Student: The target is the arabinose metabolism transcriptional repressor from Agathobacter, or possibly one domain of it.

Its sequence is: MNEILNQEKSIYIQISEMIENDILRDVLLEDERVPSTNELAKLYAINPSTAAKGINILVDAGILYKKRGIGMFVSDGAKEVIRTKRKARFC

The starting design, an 87-residue minibinder, is: MTADEVIKEISDRFGEIGKNAAGLSEAEVAEKLGEIARKIGDFAAKEPDRDAIADVYDVAGRMLIYLKSHLAWVKELLEEAKKEENQ

Modelled complex:
């Protein structure tokens, strides 16, 4: 019920989880460049602020990092951060 | 061939394009992408499990997105190198 009432929150959560899954499956590797928020917004036909919100979750968690003026990249140890975060949810 | 085997093979092929991007023409990239698309199509035509087909499509789509972003970045680096030569 709550997810129906908050469709945009669900979308940005889906963006963050999709990128996490790609990291876990080795689709995205450590130090690999991740598409910009503008590129993601265009590809998925979503609001740029929604794409940014999903990405910022991963940056704040240390899963992605920014290189100023160049882009965003997968952090060293990103898989372990994702796994630790998901275990904490279980507990 | 299983979905996981197809995903591994196309992942390797996408990675090779990315690693060699500076040395490949746009036509060569397009040819290599066509080979990947054919492999995906051959799998999808024979696979009875529709969830497995969807998984391959989803992964291939994201790999294409990531490759597109990488190629754009490589193009920017090459254009910056040309600006230095114009001095």
């Amino acid at each position: 019920m709550n997810e129906i009432l908050n469709q945009e929150k669900s979308i940005y959560i889906q963006i963050s989880e999709m990128i996490e899954n790609d990291i876990l499956r080795d689709v995205l590797l450590e130090d690999e460049r991740v598409p910009s928020t503008n590129e993601l917004a265009k590809l998925y036909a979503i609001n740029p602020s929604t794409a940014a919100k999903g990405i910022n979750i991963l940056v704040d968690a240390g899963i992605l990092y920014k290189k100023r003026g160049i882009g965003m990249f997968v952090s060293d140890g990103a898989k372990e951060v994702i796994r630790t975060k998901r275990k904490a949810r279980f507990c | 061939m299983t979905a996981d085997e197809v995903i591994k093979e196309i992942s390797d092929r996408f990675g090779e394009i990315g690693k060699n991007a500076a040395g490949l023409s746009e036509a060569e990239v397009a040819e290599k992408l066509g080979e990947i698309a054919r492999k995906i199509g051959d799998f999808a035509a024979k696979e009875p499990d529709r969830d497995a087909i969807a998984d391959v499509y989803d992964v291939a789509g994201r790999m294409l997105i990531y490759l597109k972003s990488h190629l754009a970045w490589v193009k920017e680096l090459l254009e910056e190198a040309k600006k230095e030569e114009n001095q």

Where do they meet?

Tutor: The binder's third helix lies across a patch of target helices and loops. There the target mixes nonpolar residues, including Val27, Leu28, Pro35 and Leu43, with charged ones such as Asp22, Arg25, Arg33 and Glu39. Every structure and every effect on binding here comes from computation, not experiment.

Student: Would editing the binder's Asp55 to Leu strengthen its grip on the target?

Tutor: No, the predicted grip weakens. Asp55, in the third helix, forms a salt bridge with the target's Arg25, which leucine cannot do. That may explain the loss, though the mutant cannot be placed reliably. The starting design remains the incumbent, the best so far.

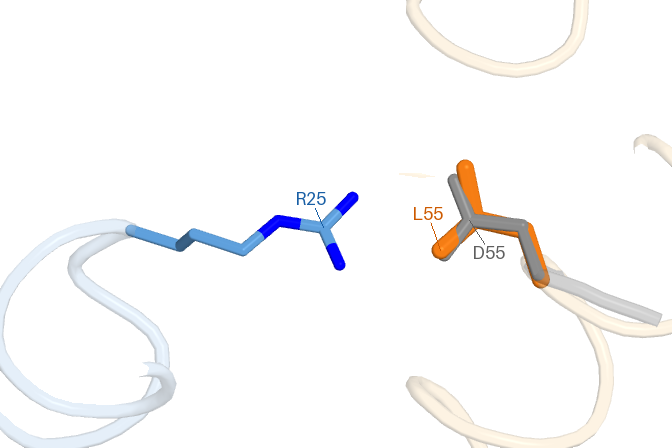
Asp55 to Leu laid onto the earlier pose near the target's Arg25, with the old side chain gray, the new one orange and target residues blue. Dashes in these pictures mark polar contacts in a single prediction; some don't hold up in repeat predictions, and the text doesn't count them.

Student: Does Arg62 to Gly compromise recognition of the target?

Tutor: Yes, recognition is predicted to suffer. Arg62, on the same helix, rests against the target's Met18 and forms a salt bridge with Asp22. Glycine has no side chain for either job and tends to loosen helices. This mutant's binding position is uncertain.

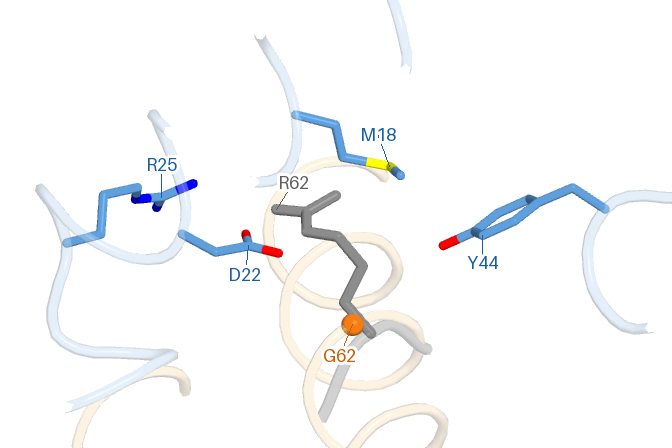
Arg62 to Gly laid onto the earlier pose, with target residues Met18, Asp22, Arg25 and Tyr44.

Student: Explain briefly how Arg62 to Gln changes binding.

Tutor: It erodes predicted binding. Glutamine stays polar and avoids placing a positive charge near the target's Arg25, but gives up the salt bridge to Asp22. That attraction may outweigh the repulsion, although there is no dependable pose to check.

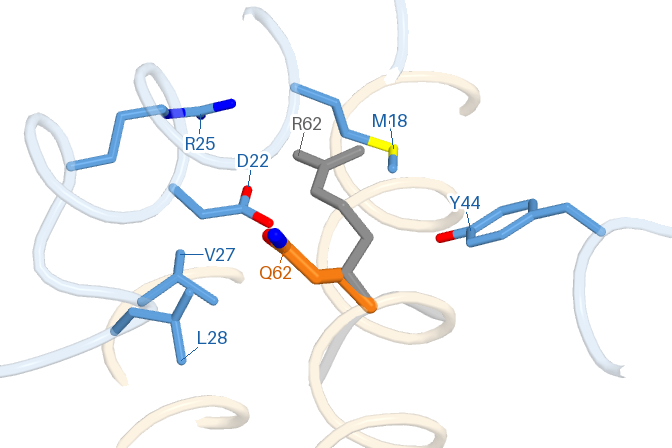
Arg62 to Gln laid onto the earlier pose, with target residues including Met18, Asp22 and Arg25.

Student: Would Arg62 to Ala tighten the grip?

Tutor: No, the modelled grip loosens, again without a trustworthy pose. Alanine suits helices, so glycine's flexibility is unlikely to be the whole story. All three replacements lack arginine's charge and reach, the likelier common cause.

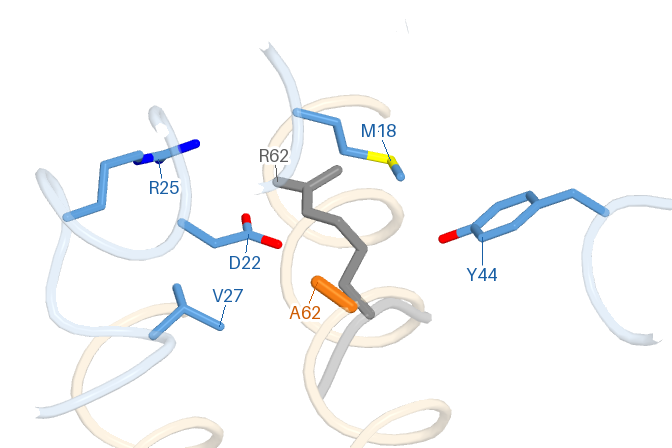
Arg62 to Ala laid onto the earlier pose, near the target's Met18, Asp22 and Arg25.

Student: Does Lys68 to Leu impair recognition?

Tutor: Yes, in the prediction it does. Lys68, in the third helix, only grazes the target's Leu43. Leucine might seem a suitable neighbour, but the mutant has no well-defined placement, and so faint a contact does not explain the loss.

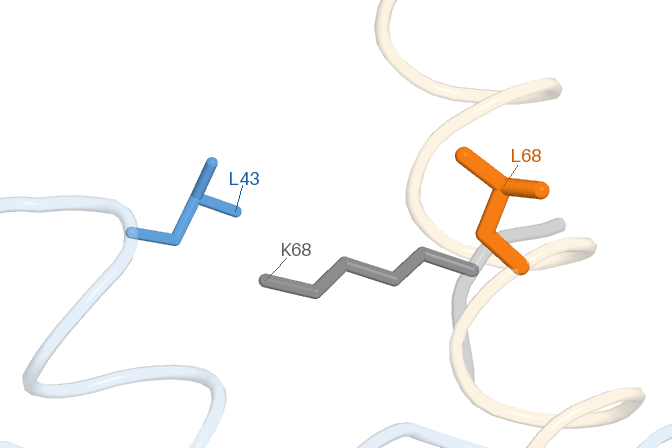
Lys68 to Leu beside the target's Leu43.

Student: How does Ser69 to Gln change binding?

Tutor: It lowers computed binding. Ser69, also in the third helix, sits against the target's Pro35 and hydrogen-bonds to Arg33 and Glu39. Glutamine can form hydrogen bonds too, but may be too long for this spot. Its own contacts remain uncertain.

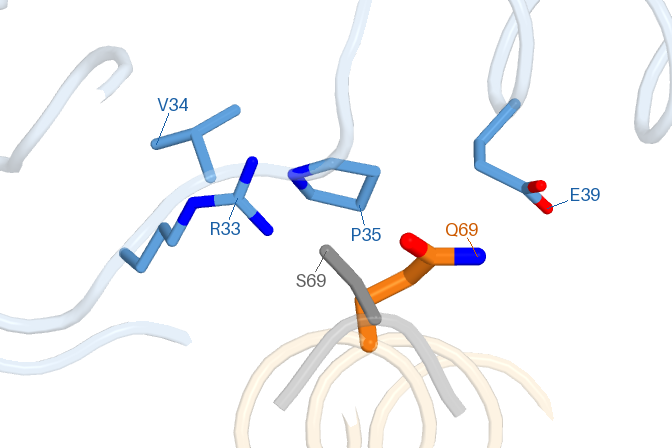
Ser69 to Gln among the target's Arg33, Val34, Pro35 and Glu39.

Student: Would Met63 to His strengthen the binder's hold?

Tutor: Yes, it greatly strengthens predicted binding, and this mutant becomes the incumbent. Both side chains touch the target's Val27 from the third helix, but contacts shift around them. The binder's Asp58 replaces Asp55 in the salt bridge with the target's Arg25, while Arg62 leaves the target's Met18 and hydrogen-bonds to its Tyr44. The gain may come from this resettling, since the Val27 contact alone does not explain it.

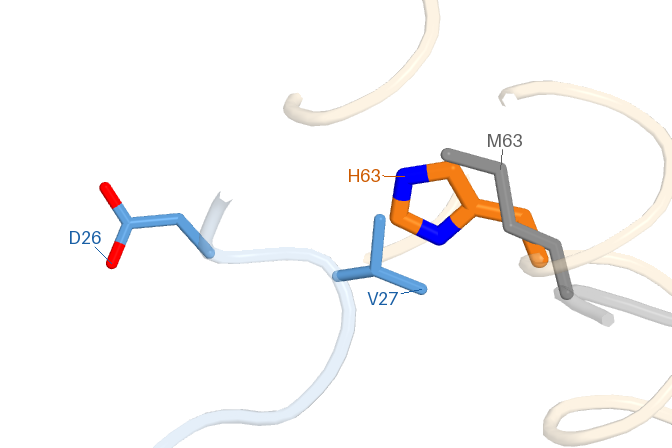
Met63 to His beside the target's Asp26 and Val27.

Student: With His63 carried forward, does Tyr66 to His compromise recognition?

Tutor: No, predicted recognition is about the same, so the incumbent stays. Tyr66, midway along the third helix, hydrogen-bonds to the target's Asp22 and nestles among Val27, Leu28 and Pro35. Histidine keeps these contacts, suggesting that another ring with a hydrogen-bond donor can serve.

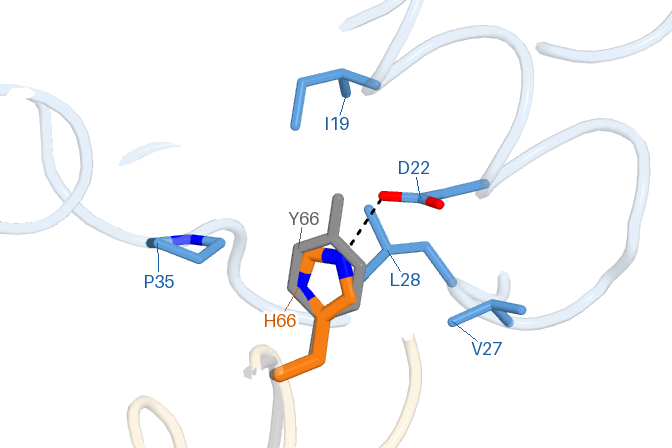
Tyr66 to His among the target's Ile19, Asp22, Val27, Leu28 and Pro35.

Student: What does Tyr66 to Glu do to binding?

Tutor: It sharply erodes modelled binding, and no reliable pose emerges. Glutamate removes the ring and would bring a negative charge close to the target's Asp22 and its nonpolar neighbours, probably a poor match for both.

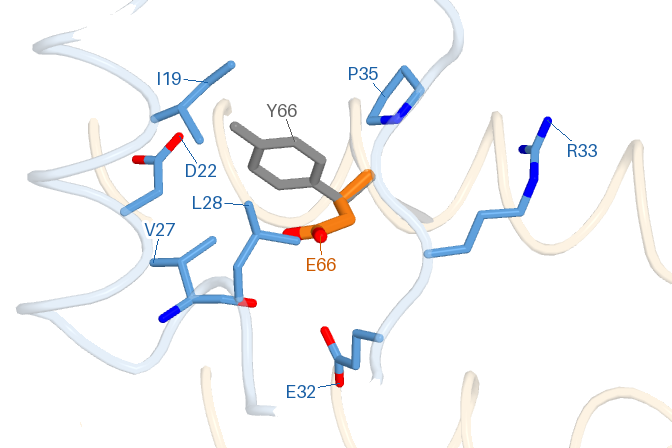
Tyr66 to Glu laid onto the earlier pose, with target residues including Asp22, Val27, Leu28 and Pro35.

Student: Would Ser69 to Ile improve the grip?

Tutor: No, the grip is expected to weaken. In the incumbent, serine touches the target's Pro35 and hydrogen-bonds to Glu39. Isoleucine touches both but loses the hydrogen bond. The binder's Arg62 regains contact with the target's Met18, apparently too little to compensate.

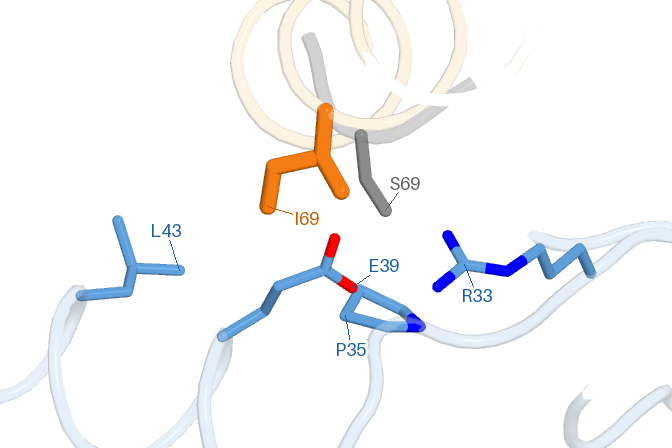
Ser69 to Ile near the target's Arg33, Pro35, Glu39 and Leu43.

Student: Does Trp73 to Val harm recognition?

Tutor: Yes, predicted recognition is badly compromised. Trp73, further along the third helix, lies against the target's Arg33 and Phe73. Valine keeps only the Arg33 contact, so the broad indole ring probably supplies coverage that a small branched group cannot.

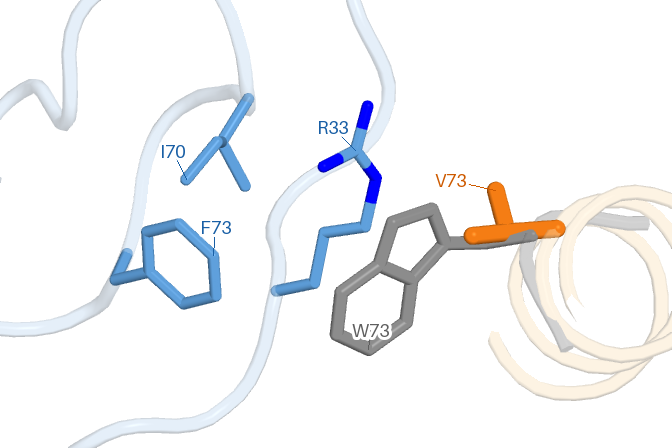
The binder's Trp73 to Val edit near the target's Arg33, Ile70 and Phe73.

Student: Explain how Ile65 to Lys affects binding.

Tutor: It greatly reduces computed binding. Either residue reaches the target's Leu43 from the third helix, but lysine brings a charge to a nonpolar contact, which is probably costly. The loss comes even though the binder's Asp55 regains its salt bridge with the target's Arg25, and Arg62 no longer sits close to that like charge.

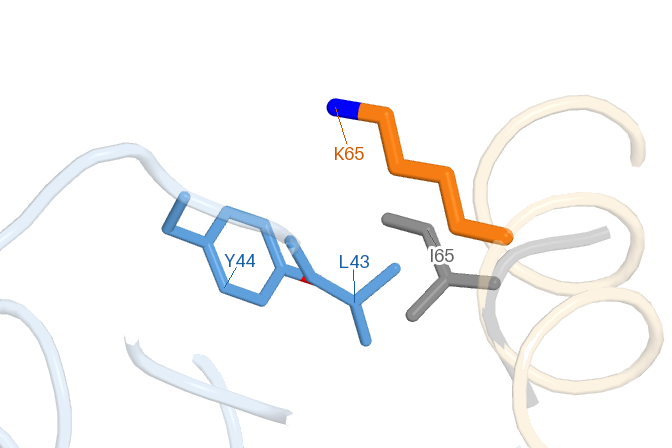
Ile65 to Lys beside the target's Leu43 and Tyr44.

Student: Would Gly18 to Lys strengthen the grip?

Tutor: Yes, predicted binding strengthens. Gly18, in the binder's first helix, makes no consistent contact with the target. Lysine reaches Glu32 in a target loop, lying against it and forming a salt bridge, which plausibly accounts for the gain. The incumbent now carries Lys18 and His63.

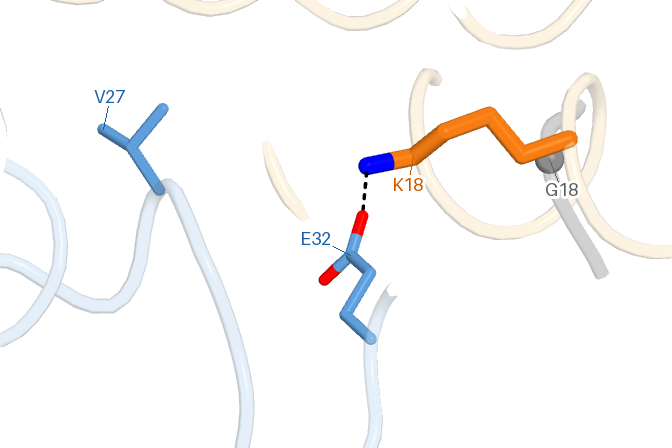
Gly18 to Lys near the target's Val27 and Glu32.

Student: Does Tyr66 to Phe compromise recognition?

Tutor: Yes, severely, according to the prediction. Phenylalanine preserves the ring's contacts and even adds the target's Ile19, but without the hydroxyl it cannot hydrogen-bond to Asp22. Since histidine keeps that bond and is tolerated, the bond appears central to this position.

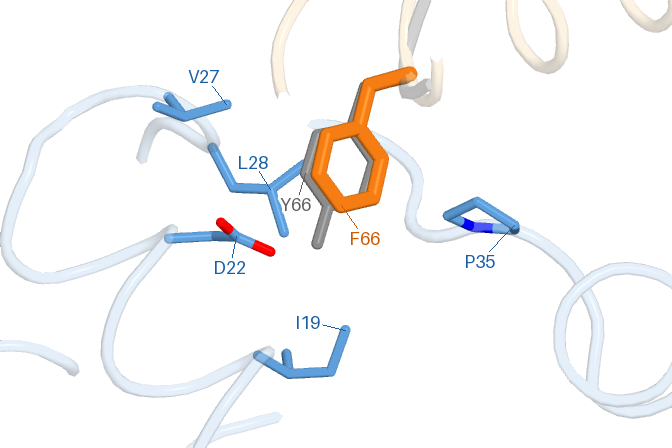
Tyr66 to Phe among the target's Ile19, Asp22, Val27, Leu28 and Pro35.

Student: How does Trp73 to Asp alter binding?

Tutor: Modelled binding falls steeply. Aspartate forms a salt bridge with the target's Arg33, where tryptophan lays its ring against that residue. Together with the valine mutant, this suggests that a large aromatic surface matters more here than a complementary charge.

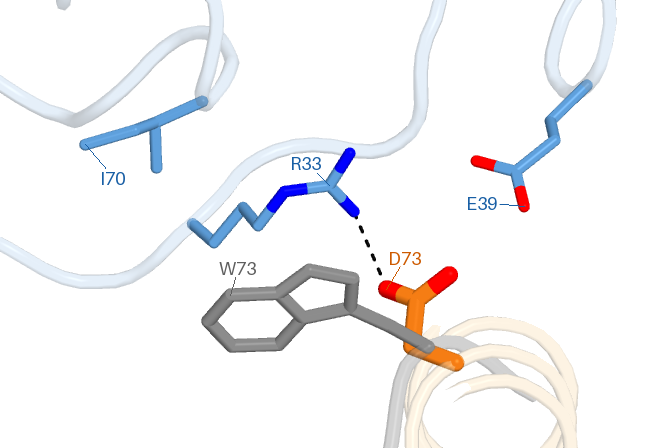
Trp73 to Asp near the target's Arg33, Glu39 and Ile70.

Student: Would Ser69 to Trp give a firmer hold?

Tutor: No, the predicted hold is far weaker. Tryptophan retains the contact with the target's Pro35 and a hydrogen bond to Glu39, and spreads onto Arg33 and Val34. The binder's Arg62 also touches the target's Met18 again. These contacts do not explain the loss, but glutamine, isoleucine and tryptophan are all larger than serine, so crowding is a reasonable inference.

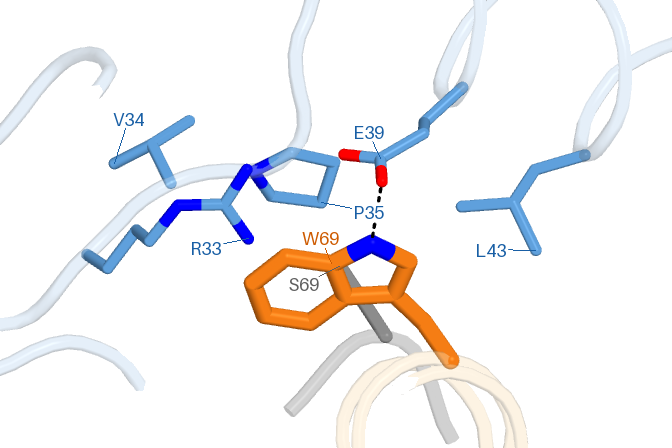
Ser69 to Trp among the target's Arg33, Val34, Pro35, Glu39 and Leu43.

Student: Does Gly15 to His impair recognition?

Tutor: No, recognition is predicted to improve, and this mutant becomes the incumbent. Gly15, in the first helix, has no lasting contact with the target. Histidine hydrogen-bonds to the backbone of the target's Asp26 and leans on Leu29, probably giving that helix a further anchor on the loop.

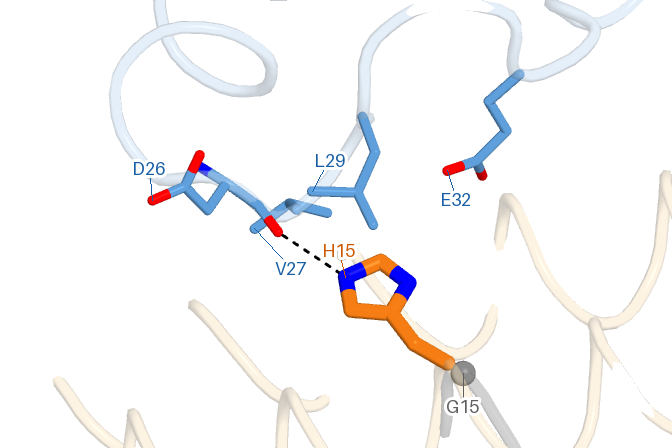
Gly15 to His near the target's Asp26, Val27, Leu29 and Glu32.

Student: Which design is best overall?

Tutor: The one combining Gly15 to His, Gly18 to Lys and Met63 to His, whose predicted binding is far better than the starting design's.

Its sequence is: MTADEVIKEISDRFHEIKKNAAGLSEAEVAEKLGEIARKIGDFAAKEPDRDAIADVYDVAGRHLIYLKSHLAWVKELLEEAKKEENQ

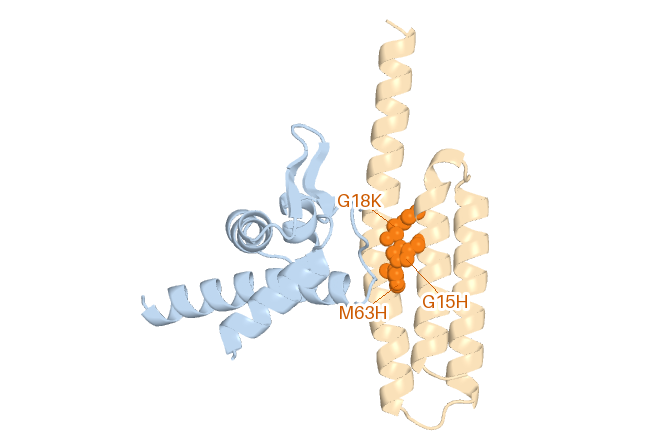
The whole final complex, with the target pale blue, the binder pale orange and the binder's His15, Lys18 and His63 side chains as orange spheres.

Student: So what does this target want from a binder?

Tutor: The predictions favor an interface carried by the binder's third helix. At its centre, position 66 needs a ring that can hydrogen-bond to the target's Asp22, either tyrosine or histidine. Arginine suits position 62, reaching the target's Asp22 and Tyr44. Nonpolar isoleucine suits 65, against Leu43; small, polar serine suits 69, beside Pro35 and Glu39; and broad tryptophan suits 73, over Arg33. Histidine is strongly preferred to methionine at 63, with the binder's Asp58 then pairing with the target's Arg25.

They also favor first-helix side chains that reach the target's loop residues: histidine at 15 for Asp26 and Leu29, and lysine at 18 for Glu32.

They argue against removing the charge and reach at 62, putting lysine at 65, losing the hydrogen-bond donor at 66, enlarging 69 or shrinking 73. Leucine at 55 or 68 is also disfavored, at least in the starting design. An added contact or salt bridge does not ensure better predicted binding when it costs a side chain that already fits.